Biochemist: What surface of the target does the antibody Fv cover? Here are the sequences.

Target, an HTH cro/C1-type domain-containing protein from Comamonadaceae: MKAAEWIDKVKAARGWETDYKVAKELGITRNAISNFRGGRSQTMDEGTALKVAHALGIEPAGIIIDQVAERSKDEGLRTALHKAAAGLGLYIM

Starting Fv: VH: QVQLVQSGAEVKKPGASVKVSCKASGYTSTYYIIHWVRQAPGQGLEWMGETYMITGLTTYNEKFKGKATMTRDTSTSTAYMELSSLRSEDTAVYYCTIYDYKRRALAYWGQGTLVTVSS VL: DIVMTQTPLSLSVTPGQPASISCRSSQSLDDPVIGGGVEWYLQKPGQSPKLLIYKVSNRDSGVPDRFSGSGSGTDFTLKISRVEAEDVGVYYCFQGQVGIPTFGQGTKLEIK

Here is the predicted structure of the unmutated complex.
């Protein structure tokens, strides 16, 4: 999944209605979220991914694996990483 | 074997404070979250807040902001909840519980700490 | 806040008979990526709550197979196929997926 999609899940899960509120609660910059939405940064770094995992109550390793898969251009590796994420309860199509 | 051992029952007068402890042992995950749940006498369960034990990040139920302060000590695997300006309505059993990421559920519960507020 | 509404609030059952408890959320709890989540907890008299069912339908370790959970969207059900005396207590549904975590009101199960 793209970083912007993860941010939208955090907004829904926590009831944080604005990207400003999300940035403040996660301790990330508003520019980071703007970059996710504008496509300038399509994935989160490990620190941001950890904060999102905590906010969603999901296994941190699962979201980190998803973000590595999202950055991968090798379809075999993406498939293997999505399978690993499914073993941690994340079902990325 | 996962255990949550809470501090003993407390009797307090109105206006006092109390600090309940919750010591976790045997939990093998790198990450865990301690939740606090209250139960007034004869009443249901009410979620109060959570503390991410690695970071200390805490989220409160708005109802308990200003009443409850949740902290932790990572060196002892102990979570704390302090209740300030106690009133008779704060009389309840207070539970700590571990959120298990695999089950995504409150899988392990402390024995509860009865806090009684009476004049 | 998400409201979890349980029905009935009290249930008196003859041993060996089935029981069914409904839980309705004020909005959908479905999530196609991380999965939907309602949990069921049993608090037996004088005890701490204990996890029965997680992720809608998964029994926790040591929970008898006469307990089953089902549902999706806003409607969830806990069923006990044959109630036993040890099943006495208060059953809570719970969501920790949307907004702050919230419990249902509880359903007190008694033996008739």
């Amino acid at each position: 999944m793209k970083a912007a999609e993860w941010i939208d899940k955090v907004k829904a899960a926590r009831g944080w209605e604005t990207d400003y509120k999300v940035a403040k609660e996660l301790g990330i910059t508003r520019n980071a979220i703007s970059n996710f939405r504008g496509g300038r940064s399509q994935t989160m770094d490990e620190g941001t991914a950890l904060k999102v995992a905590h906010a969603l109550g999901i296994e941190p390793a699962g979201i980190i694996i998803d973000q590595v898969a999202e950055r991968s251009k090798d379809e075999g590796l993406r498939t293997a990483l999505h399978k690993a994420a499914a073993g941690l309860g994340l079902y990325i199509m | 074997q996962v255990q949550l051992v809470q501090s003993g029952a407390e009797v307090k007068k109105p206006g006092a404070s109390v600090k309940v402890s919750c010591k976790a042992s045997g939990y093998t995950s790198t990450y865990y979250i301690i939740h606090w749940v209250r139960q007034a006498p004869g009443q249901g369960l009410e979620w109060m807040g959570e503390t991410y034990m690695i970071t200390g990040l805490t989220t409160y139920n708005e109802k308990f902001k200003g009443k409850a302060t949740m902290t932790r000590d990572t060196s002892t695997s102990t979570a704390y909840m302090e209740l300030s300006s106690l009133r008779s309505e704060d009389t309840a059993v207070y539970y700590c519980t571990i959120y298990d990421y695999k089950r995504r559920a409150l899988a392990y519960w402390g024995q509860g700490t009865l806090v009684t507020v009476s004049s | 806040d998400i409201v979890m509404t349980q029905t009935p609030l009290s249930l008196s059952v003859t041993p060996g008979q089935p029981a069914s408890i409904s839980c309705r959320s004020s909005q959908s709890l479905d999530d196609p990526v991380i999965g939907g989540g309602v949990e069921w907890y049993l608090q037996k008299p004088g005890q701490s709550p204990k996890l029965l069912i997680y992720k809608v339908s998964n029994r926790d370790s040591g929970v008898p197979d006469r307990f089953s959970g089902s549902g999706s969207g806003t409607d969830f059900t806990l069923k006990i196929s044959r109630v036993e005396a040890e099943d006495v207590g208060v059953y809570y549904c719970f969501q920790g997926q949307v907004g702050i975590p919230t419990f249902g009101q509880g359903t007190k199960l008694e033996i008739k």

Structural biologist: The site is a patch of helices and loops, though the starting Fv has no reliable placement. All structures and effects here come from a prediction model, and real binding may differ. H: and L: mark the binder's heavy and light chains, each numbered sequentially; unprefixed residues are the target's. Each round is compared with the parent, the best design so far.

Biochemist: What does H:p.Tyr31Phe do in CDR-H1?

Structural biologist: It is a predicted loss, so the parent stays. The edit removes a hydroxyl, but neither version docks convincingly, so contacts cannot explain the result.

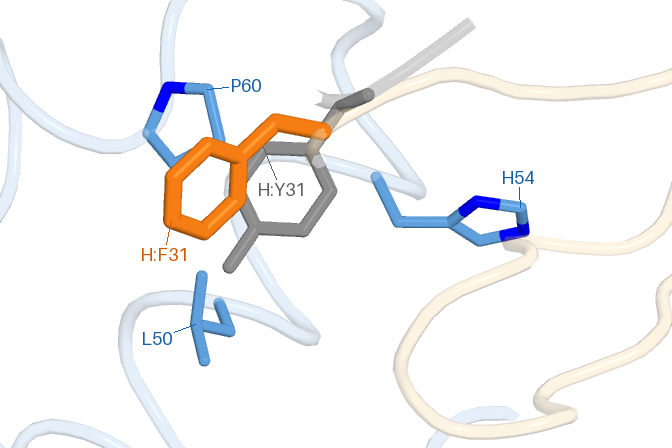
H:p.Tyr31Phe near Leu50, His54 and Pro60, with the old side chain gray, the new one orange and target residues blue. These views use one predicted model apiece and draw its polar contacts as dashes; the text follows the consensus of the predictions, so the two can differ.

Biochemist: And L:p.Asp31Glu, in CDR-L1?

Structural biologist: That gives a predicted gain and becomes the parent. A credible pose appears, with L:Glu31 forming a salt bridge to Lys9 on a target helix. The charge is unchanged, so the extra methylene probably supplies the necessary reach.

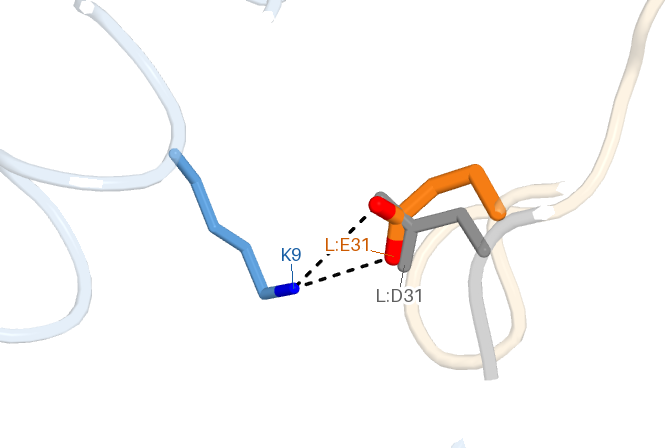
L:p.Asp31Glu with the target's Lys9.

Biochemist: How does H:p.Tyr52Glu fare in CDR-H2?

Structural biologist: It performs about the same in silico and is not kept. The tyrosine packs against His54 and hydrogen-bonds to its backbone. Glutamate retains only the packing, while H:Ile33 gains contact with His54, perhaps compensating.

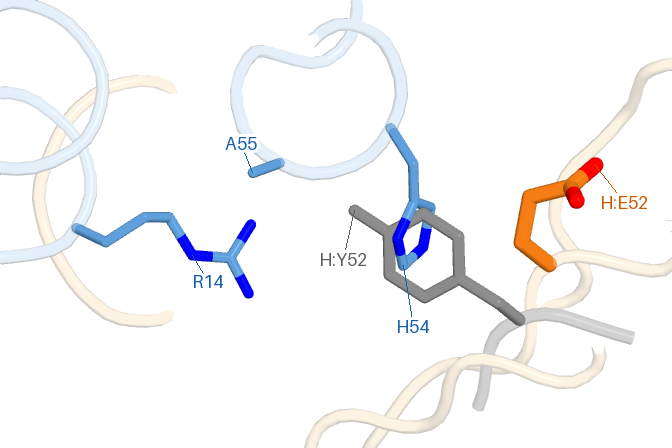
H:p.Tyr52Glu with the target's Arg14, His54 and Ala55.

Biochemist: What about L:p.Gly36Ile, in CDR-L1?

Structural biologist: It outperforms the parent in silico and is carried forward. Neither residue has a stable contact with the target. Replacing a flexible glycine might steady the loop, but that is conjecture.

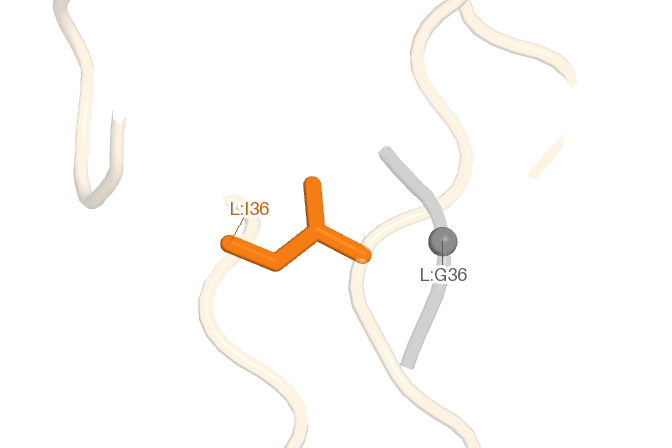
L:p.Gly36Ile, with no target residue near enough to draw.

Biochemist: In the same loop, what comes of L:p.Pro32Met?

Structural biologist: A large predicted loss, so proline stays. It only grazes Tyr91, yet with methionine the Fv has no dependable pose. Proline restricts the backbone and may hold the neighboring L:Glu31 toward Lys9.

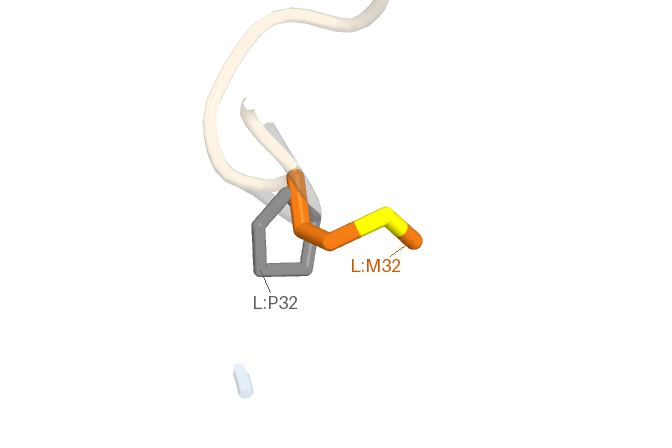
L:p.Pro32Met, with no target residue within drawing range.

Biochemist: Over in CDR-L3, what does L:p.Gly99Gln do?

Structural biologist: The prediction is essentially level, and the parent stands. Both residues hydrogen-bond to Ala13 backbone to backbone, which needs no particular side chain. Glutamine adds no contact, and elsewhere H:Tyr31 loses its packing on His54 and H:Tyr52 its hydrogen bond there.

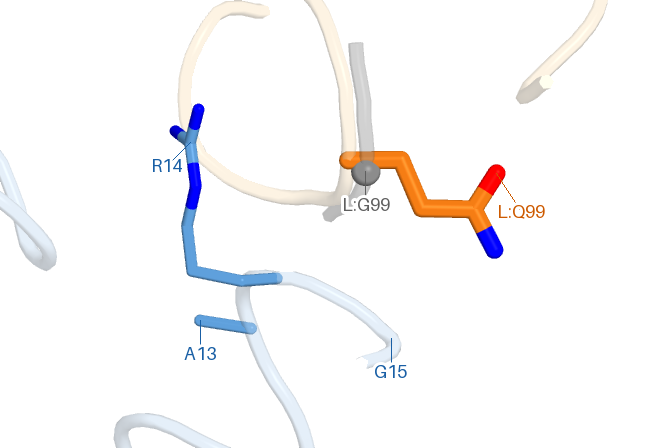
L:p.Gly99Gln with Ala13, Arg14 and Gly15.

Biochemist: What if H:p.Tyr52Leu, H:p.Arg104Phe and L:p.Val98Asn come together?

Structural biologist: That design is a far poorer predicted binder, and all three are dropped. In the parent, H:Tyr52 engages His54, H:Arg104 in CDR-H3 brushes Gly57 and Ile58, and L:Val98 in CDR-L3 lightly touches Ala12 and Ala13. The variant cannot be placed with confidence, and no single edit can be blamed.

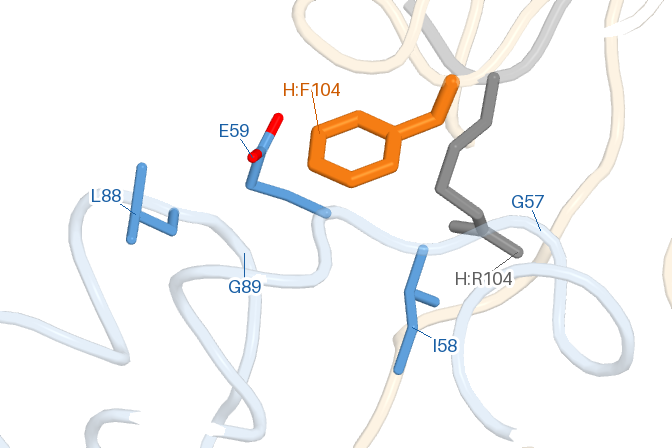
H:p.Arg104Phe with Gly57, Ile58, Glu59, Leu88 and Gly89.

Biochemist: How does H:p.Tyr101Arg do in CDR-H3?

Structural biologist: It underperforms badly in silico, so tyrosine remains. Arginine preserves the packing on Gly57 and Ile58 and even adds a hydrogen bond to His54, so the contacts don't account for the loss. A flat ring may suit this loop better than a flexible, charged chain.

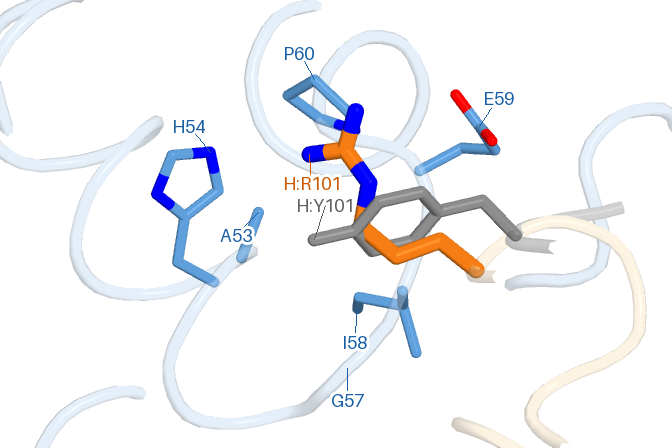
H:p.Tyr101Arg with Ala53, His54 and Gly57 through Pro60.

Biochemist: And H:p.Arg104Asp?

Structural biologist: The predicted loss is large, and the edit is discarded. Arginine only skims Gly57 and Ile58, but with aspartate the pose becomes uncertain. A negative charge might be unwelcome near Glu59, or arginine might support its own loop.

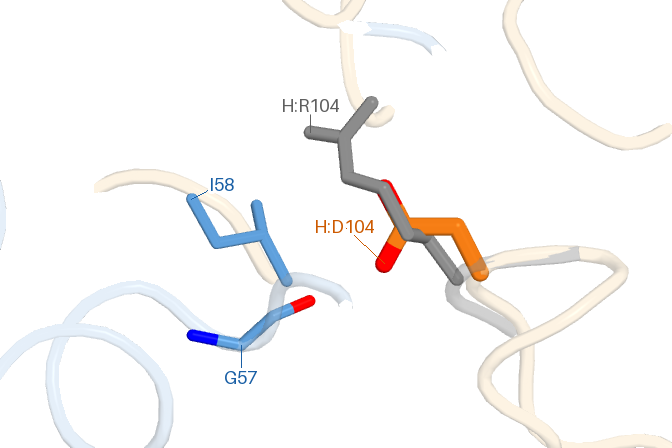
H:p.Arg104Asp laid onto the parent's pose, with Gly57 and Ile58.

Biochemist: Back in CDR-H2, what about H:p.Tyr52His?

Structural biologist: This is a better predicted binder and the new parent. Histidine still packs against His54 but gives up the backbone hydrogen bond, while H:Tyr101 gains packing on Pro60. Since glutamate also loses that bond without penalty, it looks dispensable. The smaller ring may let the heavy chain settle more snugly.

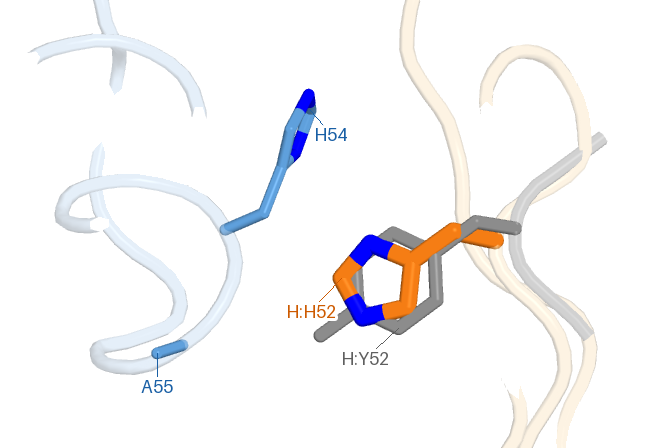
H:p.Tyr52His with the target's His54 and Ala55.

Biochemist: What follows from H:p.Thr55Ala, in that same loop?

Structural biologist: A predicted gain, which is kept. Threonine only just reaches His54, whereas alanine packs against it, and H:Glu50 picks up a salt bridge with Arg14. Trimming a branched side chain plausibly lets CDR-H2 move closer.

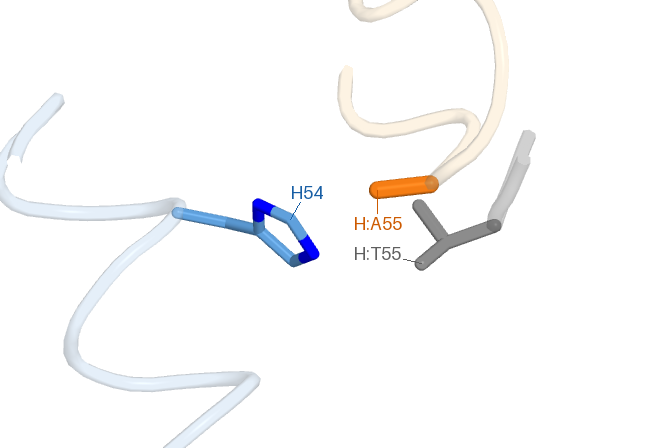
H:p.Thr55Ala with the target's His54.

Biochemist: How does the combination of H:p.Ile54Val, L:p.Gly99His and L:p.Ile100Pro fare?

Structural biologist: It outperforms the parent in silico, and all three go forward. L:His99 keeps the backbone hydrogen bond to Ala13 and adds packing on Arg14. The other two positions, in CDR-H2 and CDR-L3, make no lasting target contact before or after, and L:Ile34 loses its packing on Leu56. A ring against arginine is a tempting explanation, but the credit belongs to the set.

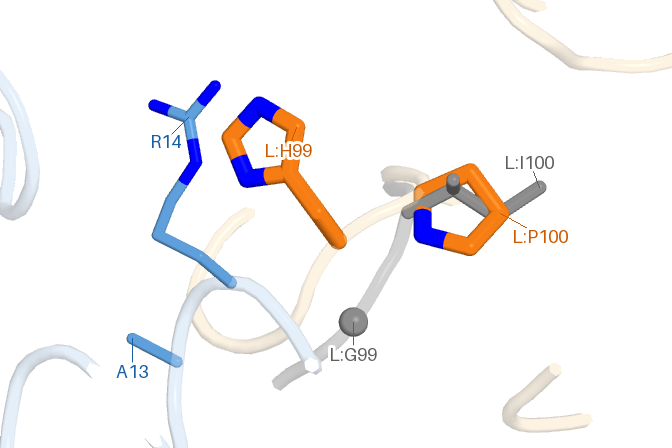
L:p.Gly99His and L:p.Ile100Pro with Ala13 and Arg14.

Biochemist: What does H:p.Tyr101Trp do?

Structural biologist: It makes a poorer predicted binder and is set aside. By now tyrosine hydrogen-bonds to His54 and packs along His54 and Gly57 through Pro60. Tryptophan loses the bond and the Pro60 contact; H:Tyr31 also leaves Pro60, and H:Ala55 leaves His54. The bulkier ring may push its neighbors away. Given the arginine result, tyrosine's shape seems to matter along with its hydroxyl.

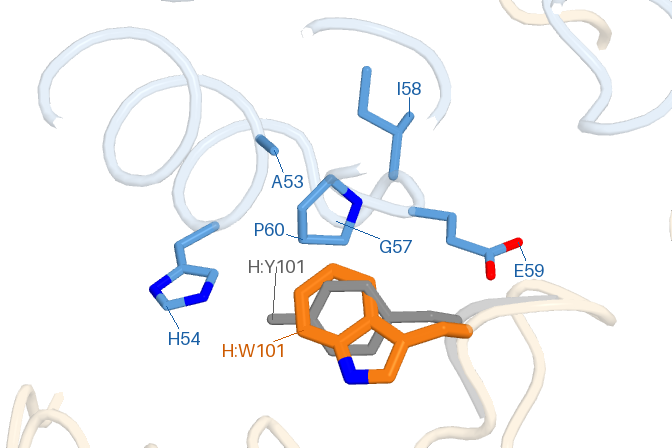
H:p.Tyr101Trp with Ala53, His54 and Gly57 through Pro60.

Biochemist: And H:p.Glu50Lys, in CDR-H2?

Structural biologist: It brings a large predicted loss, so glutamate stays. The salt bridge with Arg14 gives way to two positive charges close together, which probably repel. H:Thr59 loses its hydrogen bond to Arg14, H:Tyr31 its packing on Pro60 and H:Ala55 its packing on His54, although L:Ile34 regains Leu56.

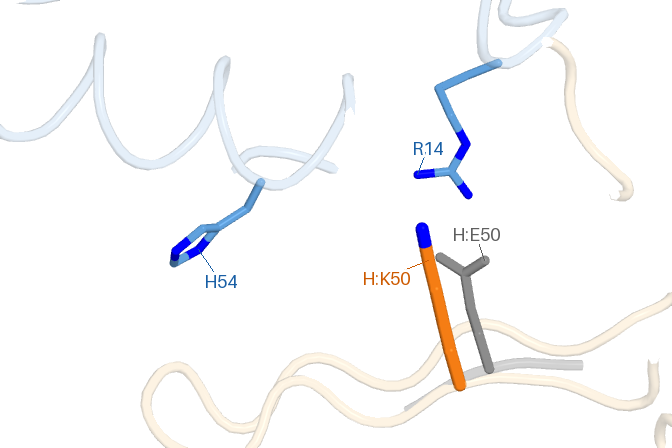
H:p.Glu50Lys with Arg14 and His54.

Biochemist: What happens with L:p.Glu31Gly?

Structural biologist: It underperforms by a wide margin in silico and is not adopted. The salt bridge to Lys9 disappears, and glycine holds no contact in its place. Together with the earlier aspartate, this suggests the position needs both charge and length.

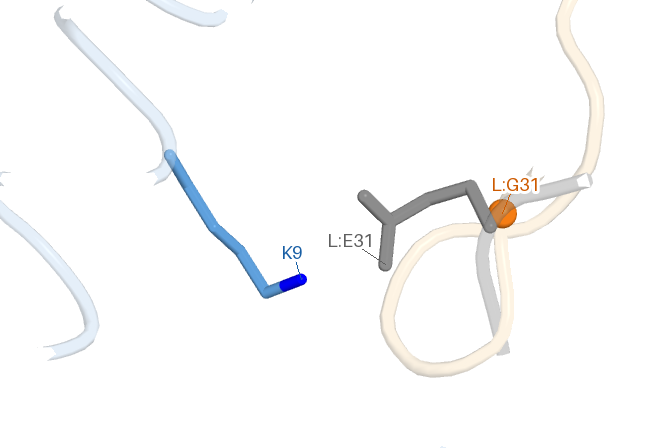
L:p.Glu31Gly with the target's Lys9.

Biochemist: How does H:p.Tyr31Phe do on the current parent?

Structural biologist: This time there is no appreciable predicted change, and tyrosine is retained. Both rings pack on Leu50, His54 and Pro60, so the hydroxyl seems to add little here. The earlier loss came in a design with no settled pose, a reminder that an edit's effect depends on its background.

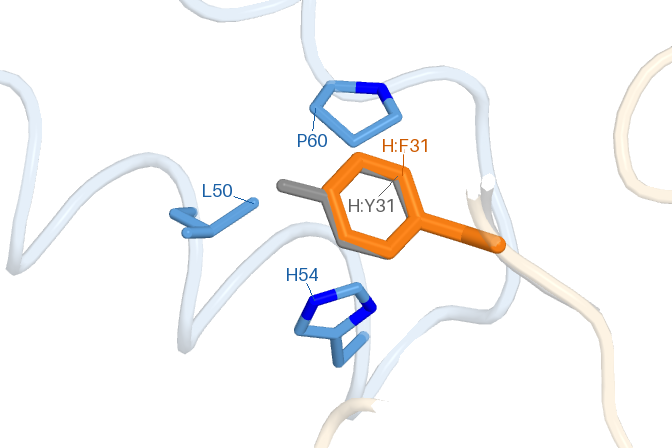
H:p.Tyr31Phe with Leu50, His54 and Pro60.

Biochemist: What about H:p.Glu50Asn?

Structural biologist: It is a much poorer predicted binder, so the parent stands. Shorter and neutral, asparagine loses the Arg14 salt bridge and finds no stable partner. Repulsion therefore need not be the whole story for lysine: both variants lack the salt bridge.

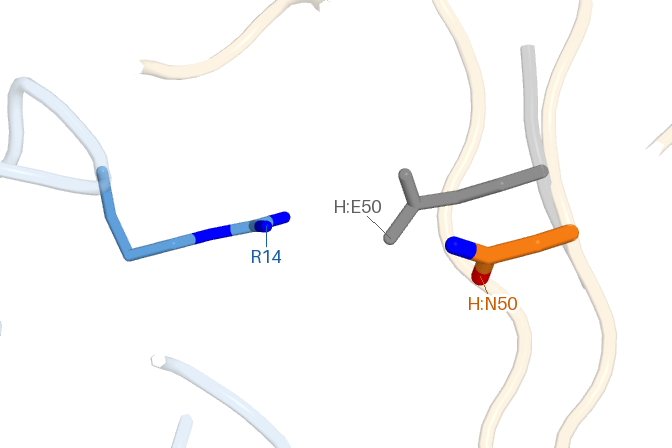
H:p.Glu50Asn with the target's Arg14.

Biochemist: Which design comes out best overall?

Structural biologist: The one carrying H:p.Tyr52His, H:p.Ile54Val, H:p.Thr55Ala, L:p.Asp31Glu, L:p.Gly36Ile, L:p.Gly99His and L:p.Ile100Pro. It is a far better predicted binder than the start, with a confidently modelled interface.

Its sequence: VH: QVQLVQSGAEVKKPGASVKVSCKASGYTSTYYIIHWVRQAPGQGLEWMGETHMVAGLTTYNEKFKGKATMTRDTSTSTAYMELSSLRSEDTAVYYCTIYDYKRRALAYWGQGTLVTVSS VL: DIVMTQTPLSLSVTPGQPASISCRSSQSLDEPVIGIGVEWYLQKPGQSPKLLIYKVSNRDSGVPDRFSGSGSGTDFTLKISRVEAEDVGVYYCFQGQVHPPTFGQGTKLEIK

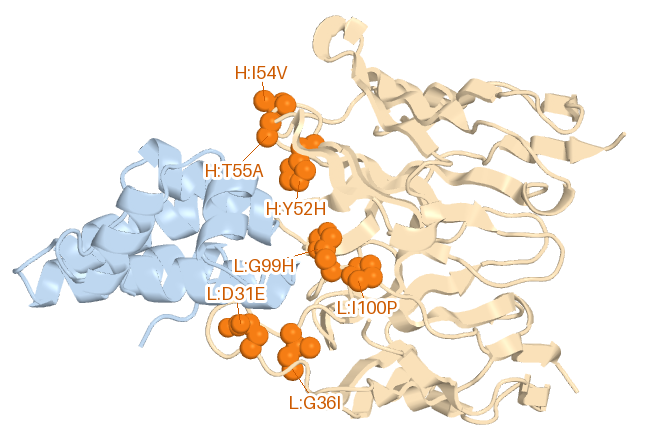
The whole final complex, with the target pale blue, the binder pale orange and side chains that differ from the start as orange spheres.

Biochemist: So what does this target want from a binder?

Structural biologist: The predictions favor glutamates facing two positive residues: L:Glu31 at Lys9, and H:Glu50 at Arg14, which also meets H:Thr59 and L:His99. Around His54 and the stretch from Gly57 to Pro60, they favor closely fitted side chains: tyrosine at H:101, tyrosine or phenylalanine at H:31, histidine at H:52 and a small alanine at H:55.

Backbone hydrogen bonds join H:Tyr99 to Gly57, L:His99 to Ala13 and L:Val33 to Tyr91. L:Val33 also packs on Met1 and Lys9, and L:Ile34 on Ile58, though those two positions and H:Tyr99 are never varied.

The predictions argue against shortening, neutralizing or reversing those glutamates, and against arginine or tryptophan at H:101. They also favor keeping L:Pro32, H:Arg104 and L:Ile36, which appear to matter despite little or no contact with the target.